# Nanobody substitutions against an N-acetyltransferase

The target is an N-acetyltransferase from the Terrabacteria group.

Target sequence: MEIKRGKGKFYIGESEQDFIAHITFKNGGNNVIIVDHTFVDPSLRGQGIAAKLMKKVVDMAREENLKVVPVCSYAVTAFKRNKDYQDVLLNK

Starting nanobody, numbered sequentially along the chain: QVQLVESGGGMVQPGGSLRLSCAASGFTSGNYSLSWVRRAPGKGPEWVSDIYPLYDVTWYADSVKGRFTISRDNAKNTLYLQMNSLKPEDTALYYCARKDYDEDGDKVHWGQGTQVTVSS

This is the structural model for those sequences.
């Protein structure tokens, strides 16, 4: 399953509008992105898809010199559990 | 038992300013967002601006960037939207919304809205 990049998202599916999984983010200004939604179709449960999507966001943030605000519940949990993501976490 | 009550709407000429207020009751800490959402005549809802209090980060729709400012007074539990350089296309019913993020699903609380009318 290929993870693709769209406008304000990474997704798996035929298109940005016809997807079975995605993680979305908004532009918060000052090189900040806000991760506000994560969806994985129930048929894909147990395959670590949400984690792969989150890793794409973290990798993008590193590459593009962005800081991340994890808002949706999955993103909050991912940042609590992954110490190696802390370099892109926005300090509060 | 979150309650949201908007105020500050009215009629104004193009180029004018208004400040909307949303009085919130509910004293939960944690991860939530506060939003202004508008519904123009004959149209669906449009998210205008968000504030994420835990991170002190804001977001604006492209249509309002540079003209609108979202802010919050923590002591009064009040959300504001300062609207400057108003245009006729800003005419809408403006709602205050609070979204609480939960592992089992997000919950959104809505106010009743306050009308903003921009016309000559």
């Amino acid at each position: 399953m290929e993870i693709k990049r769209g406008k304000g998202k990474f997704y798996i599916g035929e298109s940005e509008q016809d997807f079975i999984a995605h993680i979305t983010f908004k532009n918060g200004g000052n090189n900040v992105i806000i991760v506000d939604h994560t969806f994985v179709d129930p048929s894909l449960r147990g395959q670590g898809i949400a984690a792969k999507l989150m890793k794409k966001v973290v990798d993008m943030a590193r590459e593009e010199n962005l800081k991340v605000v994890p808002v949706c519940s999955y993103a909050v949990t991912a940042f609590k559990r992954n110490k190696d993501y802390q370099d892109v976490l926005l300090n509060k | 038992q979150v309650q949201l009550v908007e105020s500050g709407g009215g009629m104004v000429q193009p180029g004018g300013s208004l400040r909307l207020s949303c009085a919130a009751s509910g004293f939960t800490s944690g991860n939530y967002s506060l939003s202004w959402v508008r519904r123009a005549p004959g149209k669906g809802p449009e998210w205008v601006s968000d504030i994420y209090p835990l991170y002190d980060v804001t977001w604006y729709a492209d249509s309002v960037k540079g003209r609108f400012t979202i802010s919050r007074d923590n002591a009064k539990n009040t959300l504001y939207l300062q609207m400057n350089s108003l245009k006729p296309e800003d005419t809408a019913l403006y709602y205050c919304a609070r979204k609480d993020y939960d592992e089992d699903g997000d919950k959104v609380h809505w106010g009743q809205g306050t009308q903003v009318t921009v016309s000559s």

All structures and binding outcomes here are computed predictions, not measurements.

## V57->K

The V57->K mutant is predicted to bind far worse than the starting design, which remains the parent. In CDR2, V57 rests against target V32 and I34, whereas the lysine mutant has no reliable pose. A long, charged side chain probably suits this hydrophobic patch poorly.

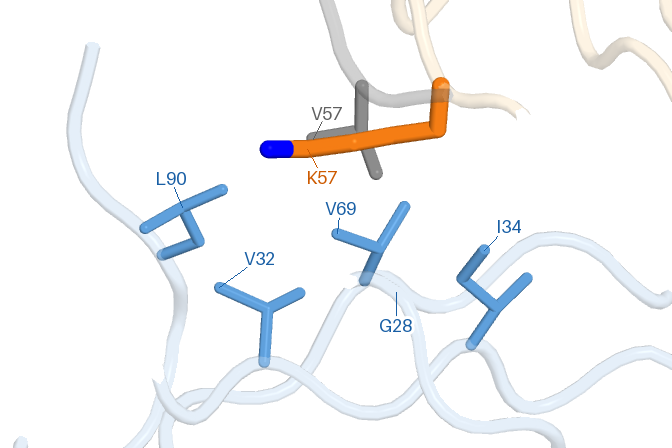
V57->K, with the old side chain in gray, the new one in orange, and target G28, V32, I34, V69 and L90 in blue. Dashes in these pictures mark polar contacts in a single prediction; the text goes by what most predictions agree on, which may be fewer bonds.

## N31->R + Y52->D + Y55->A

The calculation strongly disfavors N31->R + Y52->D + Y55->A. In the parent, N31 of CDR1 only grazes the target, while in CDR2, Y52 covers target I34 and V71, and Y55 covers target V69 and P70. The mutant cannot be placed with confidence. Stripping two rings from a nonpolar surface is a plausible cause, though the three effects cannot be separated.

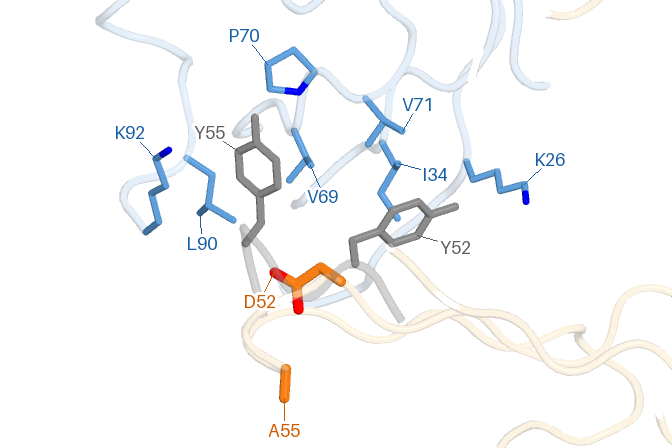
Y55->A and Y52->D, overlaid on the parent's pose near target I34, V69, P70 and V71.

## Y55->Q + V57->F

Y55->Q + V57->F gives a much poorer predicted binder, with no dependable pose. Glutamine replaces the ring lying on target V69 and P70 with a flexible polar group, and phenylalanine adds bulk where valine meets target V32 and I34. Either could disturb the fit of CDR2.

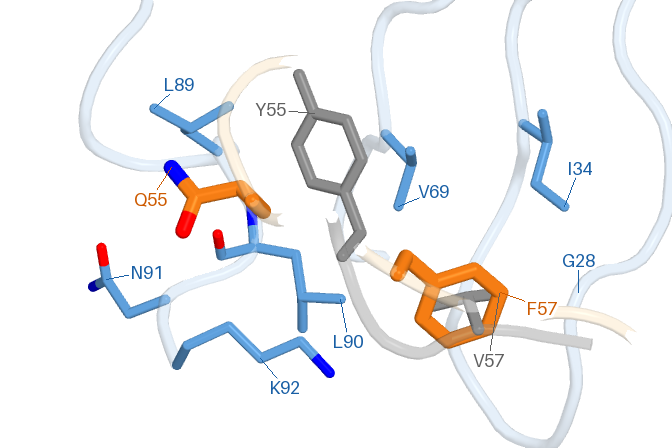
V57->F and Y55->Q, with target residues including I34, V69 and L90.

## E103->P

E103->P outperforms the parent in silico and is carried forward. The CDR3 glutamate only brushes target S73 and T77, while proline packs against S73. The gain may come from that closer fit, from a stiffer loop, or from removing a charge that has no evident partner.

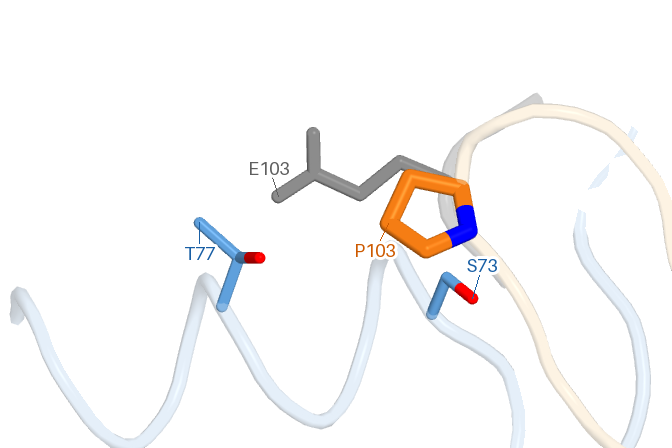
E103->P beside target S73 and T77.

## Y55->W + T58->M + W59->Y

Against the new parent, Y55->W + T58->M + W59->Y is predicted to bind far worse. Before the change, binder Y55 sits on target V69 and P70, binder W59 leans on target K26, and binder T58 skims target N27, G28 and I34. No convincing complex emerges afterward. Keeping positions 55 and 59 aromatic is not enough in this combination, perhaps because ring size matters or because the methionine interferes.

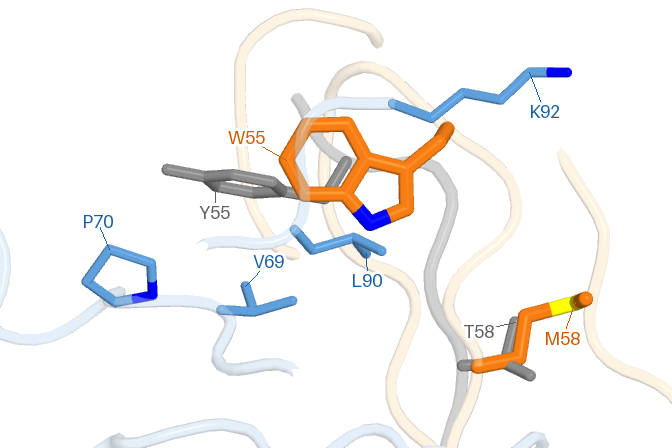
Y55->W and T58->M, superposed on the parent's pose with target V69, P70, L90 and K92.

## N31->W + Y55->Q

N31->W + Y55->Q underperforms by a wide margin in silico. Binder W31 keeps the hydrogen bond that N31 makes to the backbone of target V71 and adds packing against target V71 and V76. Binder Q55 still touches target V69 but loses P70, and binder V57 trades target V32 for V69. Losing the tyrosine ring may outweigh the added CDR1 contacts, although the bulky tryptophan could carry its own cost.

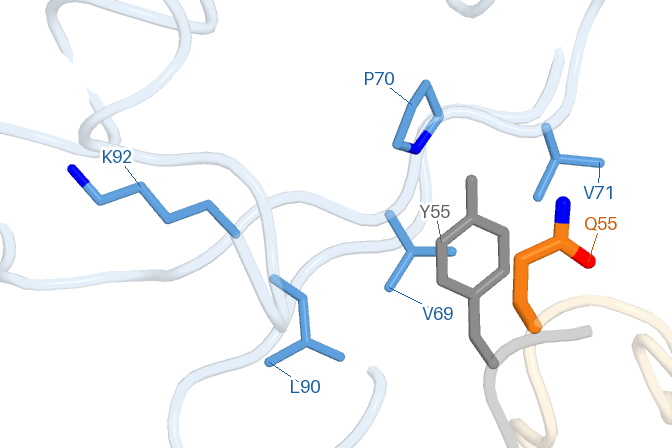
Y55->Q among target V69, P70, V71, L90 and K92.

## W59->N + D106->T

The W59->N + D106->T mutant is heavily disfavored by the calculation, and its pose is uncertain. In the parent, W59 lies against target K26, while D106 in CDR3 hardly reaches target S73. An indole offers a broad face to a lysine side chain, which asparagine cannot match. That makes position 59 the likelier cause, without excluding position 106.

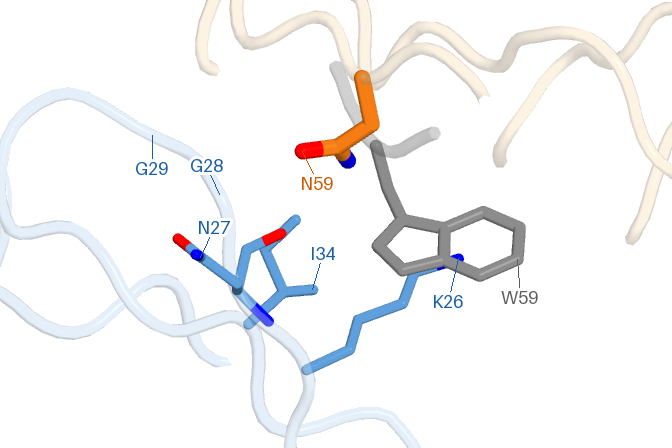
W59->N near target K26, N27, G28, G29 and I34.

## Y55->E + Y101->T

With Y55->E + Y101->T, the nanobody is predicted to bind much worse. The parent's Y55 contacts target V69 and P70, and its CDR3 residue Y101 contacts target V71. The mutant has no trustworthy placement, plausibly because an acid and a short polar residue cannot cover this nonpolar stretch as two rings do.

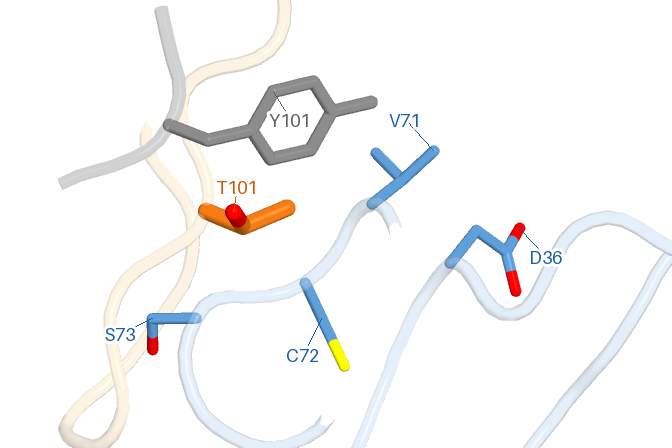
Y101->T with target D36, V71, C72 and S73.

## D50->R + Y55->F + Y101->D

D50->R + Y55->F + Y101->D is a far poorer predicted binder and yields no reliable complex. In CDR2, D50 forms a salt bridge with target K26, so arginine would bring like charges together. Aspartate at 101 also removes a ring from target V71. Phenylalanine at 55 retains the ring that meets target V69 and P70, but its own effect cannot be read in this company.

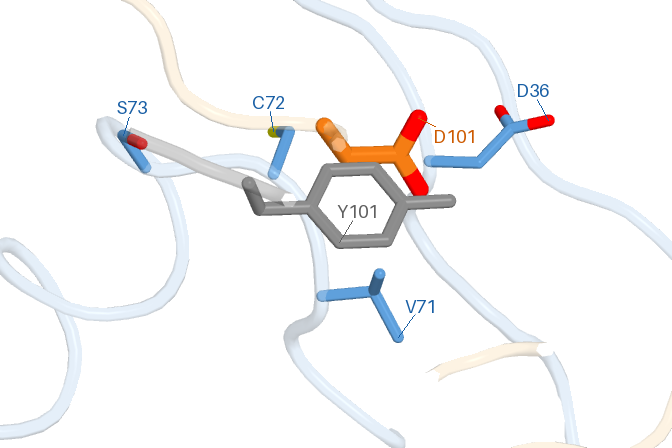
Y101->D, laid onto the parent's pose beside target D36, V71, C72 and S73.

## Y32->L + L54->D

The calculation favors Y32->L + L54->D, and both substitutions join E103->P in the parent. Position 32 in CDR1 has no persistent target contact before or after. In CDR2, L54 has none either, but D54 just reaches target K92, and binder Y55 gains packing against that lysine. An acid near K92 may help settle this edge of the interface, though the leucine at 32 could also contribute indirectly.

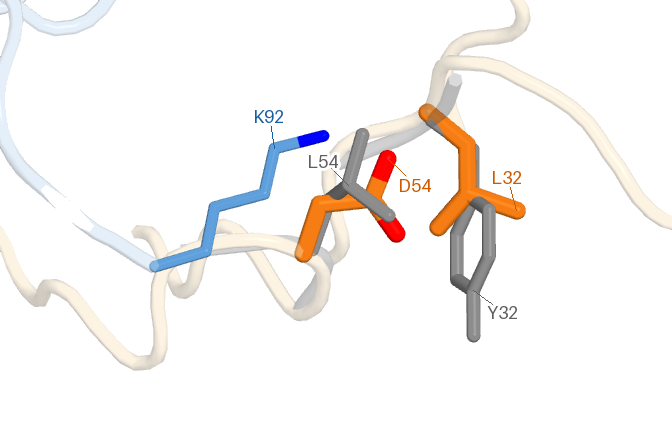
L54->D and Y32->L, with target K92.

## S29->A + P53->T

S29->A + P53->T performs about the same as the parent in silico and is not kept. Neither position 29 in CDR1 nor position 53 in CDR2 holds a steady contact with the target in either design, which is consistent with the neutral result.

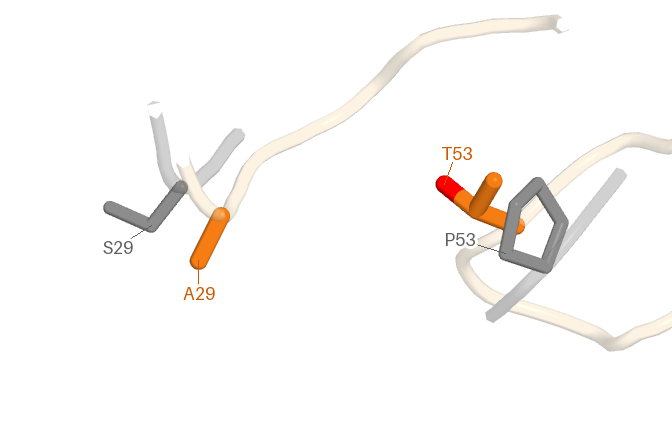
S29->A and P53->T, with no target residue near enough to draw.

## Y101->F

On its own, Y101->F is predicted to bind far worse. The parent's tyrosine packs against target V71 and C72, while phenylalanine keeps only V71. The two side chains differ by just a hydroxyl, so that group appears important, perhaps for seating the ring. No hydrogen bond from it to the target is evident in this parent, and the contacts only partly explain so large a loss.

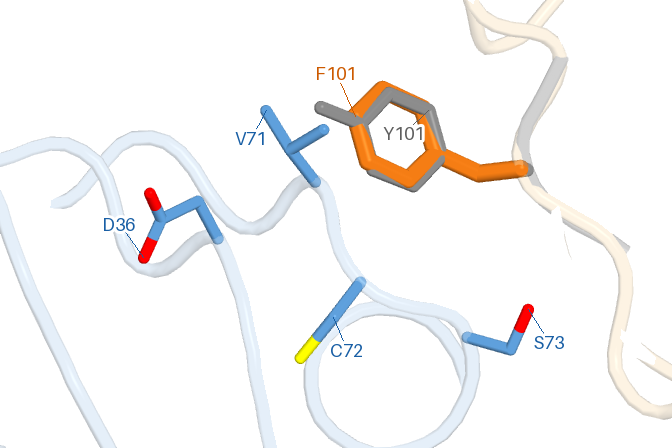
Y101->F next to target D36, V71, C72 and S73.

## G30->S

G30->S is strongly disfavored by the calculation and leaves the binding pose unresolved. G30 in CDR1 makes no lasting target contact, so contacts do not explain the result. Glycine may allow a loop conformation that serine adopts less readily.

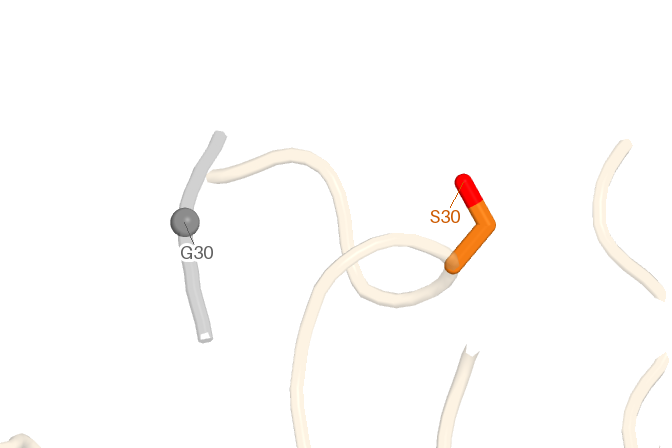
G30->S, overlaid on the parent's pose, with no target residue within drawing range.

## S29->A + N31->S + L34->D

S29->A + N31->S + L34->D makes a better predicted binder and becomes the parent. None of the three new CDR1 residues steadily touches the target, and the hydrogen bond from binder N31 to the backbone of target V71 disappears.

The pose shifts, however. Binder L32 now packs against target V71 and C72, and binder Y52 gains target V69. In exchange, binder V57 leaves target V32, binder Y101 leaves target V71, and binder P103 leaves target S73. The benefit seems to come from this reseating, and no single substitution can be credited with it.

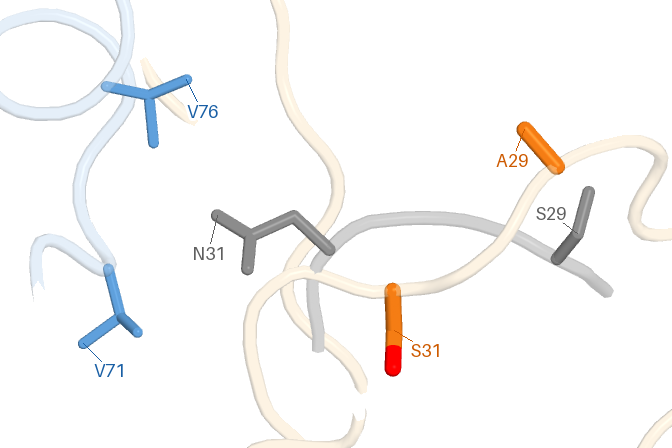
N31->S and S29->A, with target V71 and V76.

## D50->I + D56->I + G105->D

The D50->I + D56->I + G105->D mutant greatly underperforms its parent in silico. Binder I50 still touches target K26 but cannot form the salt bridge. Binder position 56 has no steady contact either way, and position 105 loses a glancing one with target S73.

Elsewhere, binder D54 gains packing on target K92, but binder L32 loses target C72, binder Y101 loses target S73, and binder K99 loses its hydrogen bond to the backbone of target D36. The missing charge pair is a likely contributor, though the other substitutions may share in the wider disruption.

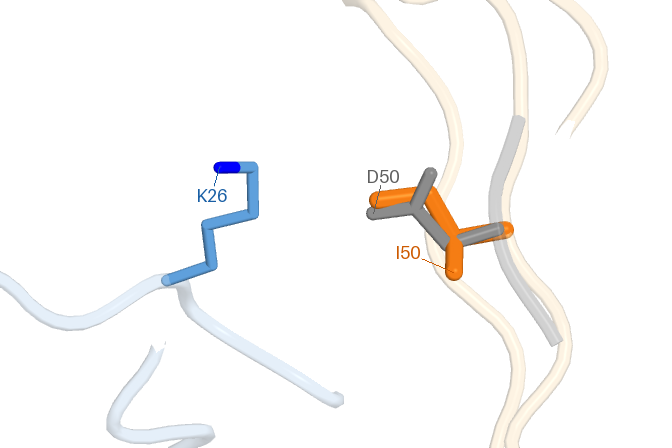
D50->I beside target K26.

## W59->Y + Y101->N

W59->Y + Y101->N is predicted to bind much worse. In the shifted parent, Y101 packs against target S73 and V76 and hydrogen-bonds to target T77, and the shorter asparagine keeps none of this. Binder L32 also loses target C72, and hydrogen bonds vanish between binder K99 and the target D36 backbone and between the binder D102 backbone and target S73.

Target K26, by contrast, still packs against binder Y59 and gains a hydrogen bond from binder Y52. This pattern points toward position 101 without isolating it.

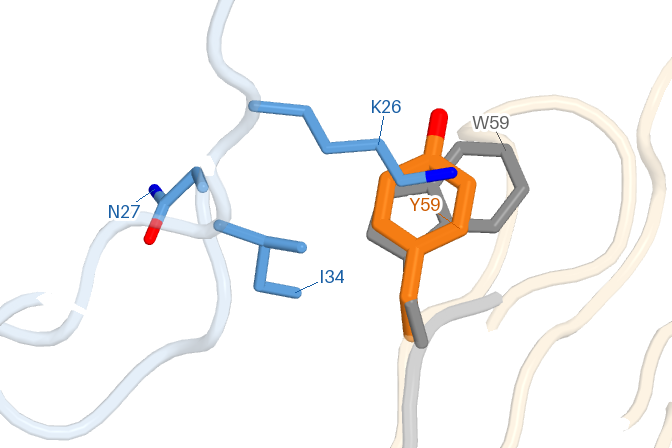
W59->Y with target K26, N27 and I34.

## P53->T + Y101->D

P53->T + Y101->D is a poorer predicted binder than the parent. Aspartate gives up the tyrosine's contacts with target S73, V76 and T77 for a marginal approach to target K80. Binder V57 regains target V32, but binder L32 loses target C72, and binder D102 loses its backbone hydrogen bond to target S73. Binder position 53 remains without steady contact, and P53->T is part of an earlier neutral mutant, so the lost ring is the more probable cause.

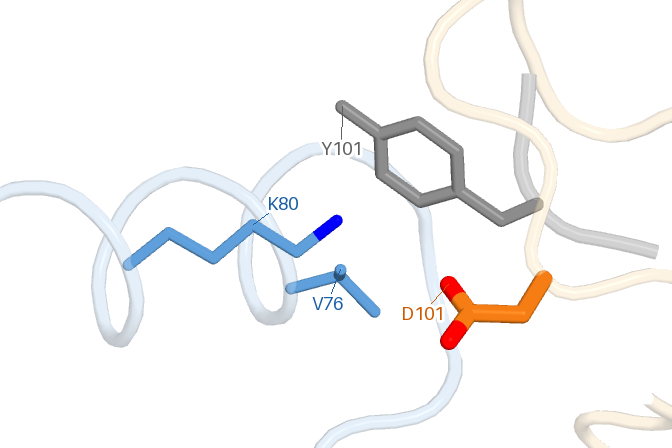
Y101->D near target V76 and K80, with the parent laid onto the mutant's pose.

## L32->Y + P103->E

Restoring two starting residues with L32->Y + P103->E is sharply disfavored by the calculation, and no credible pose results. Binder L32 now sits against target V71 and C72, where a larger tyrosine may not fit. Binder P103 no longer contacts the target steadily, so any cost of replacing it would presumably involve loop shape or charge. The two effects are not separated.

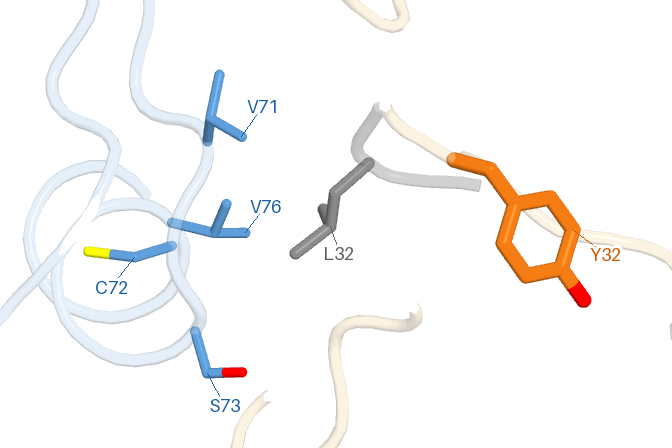
L32->Y among target V71, C72, S73 and V76.

## The resulting design

The best design carries S29->A + N31->S + Y32->L + L34->D + L54->D + E103->P. It is predicted to bind far better than the starting nanobody, and its interface is modelled with confidence.

Final sequence: QVQLVESGGGMVQPGGSLRLSCAASGFTAGSLSDSWVRRAPGKGPEWVSDIYPDYDVTWYADSVKGRFTISRDNAKNTLYLQMNSLKPEDTALYYCARKDYDPDGDKVHWGQGTQVTVSS

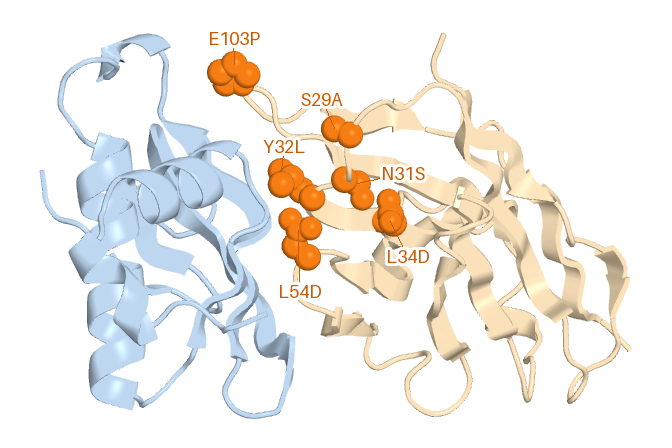
The whole final complex, with the target in pale blue, the binder in pale orange, and side chains that differ from the start as orange spheres.

## What this target wants from a binder

The predictions favor aromatic and aliphatic cover over the target's nonpolar strand residues and their neighbors. Binder Y52 spans target I34, V69 and V71, and binder Y55 spans target V69, P70, L90 and K92. Smaller hydrophobic residues complete the patch, with binder V57 on target I34 and binder L32 on target V71 and C72. Every mutant replacing Y55 is strongly disfavored, although none changes it alone.

At target K26, the favored arrangement is an acid at binder position 50 with tryptophan at 59. At target S73, V76 and T77, it is tyrosine at binder position 101, supplying both packing and a hydrogen bond. Other CDR3 residues add polar anchors. Binder K99 hydrogen-bonds to the backbone of target D36 and V71, while binder D106 and the D102 backbone hydrogen-bond to target S73, with D106 also resting on target C72.

The clearest changes to avoid are V57->K, Y101->F and G30->S, each strongly disfavored alone in the parent where it is tested. Combined substitutions also argue against removing the acid at 50 or replacing interface rings with small or polar residues. The predicted gains all come from mutants that keep those residues and alter peripheral loop positions, so the calculations favor preserving the core side chains while adjusting how the loops present them.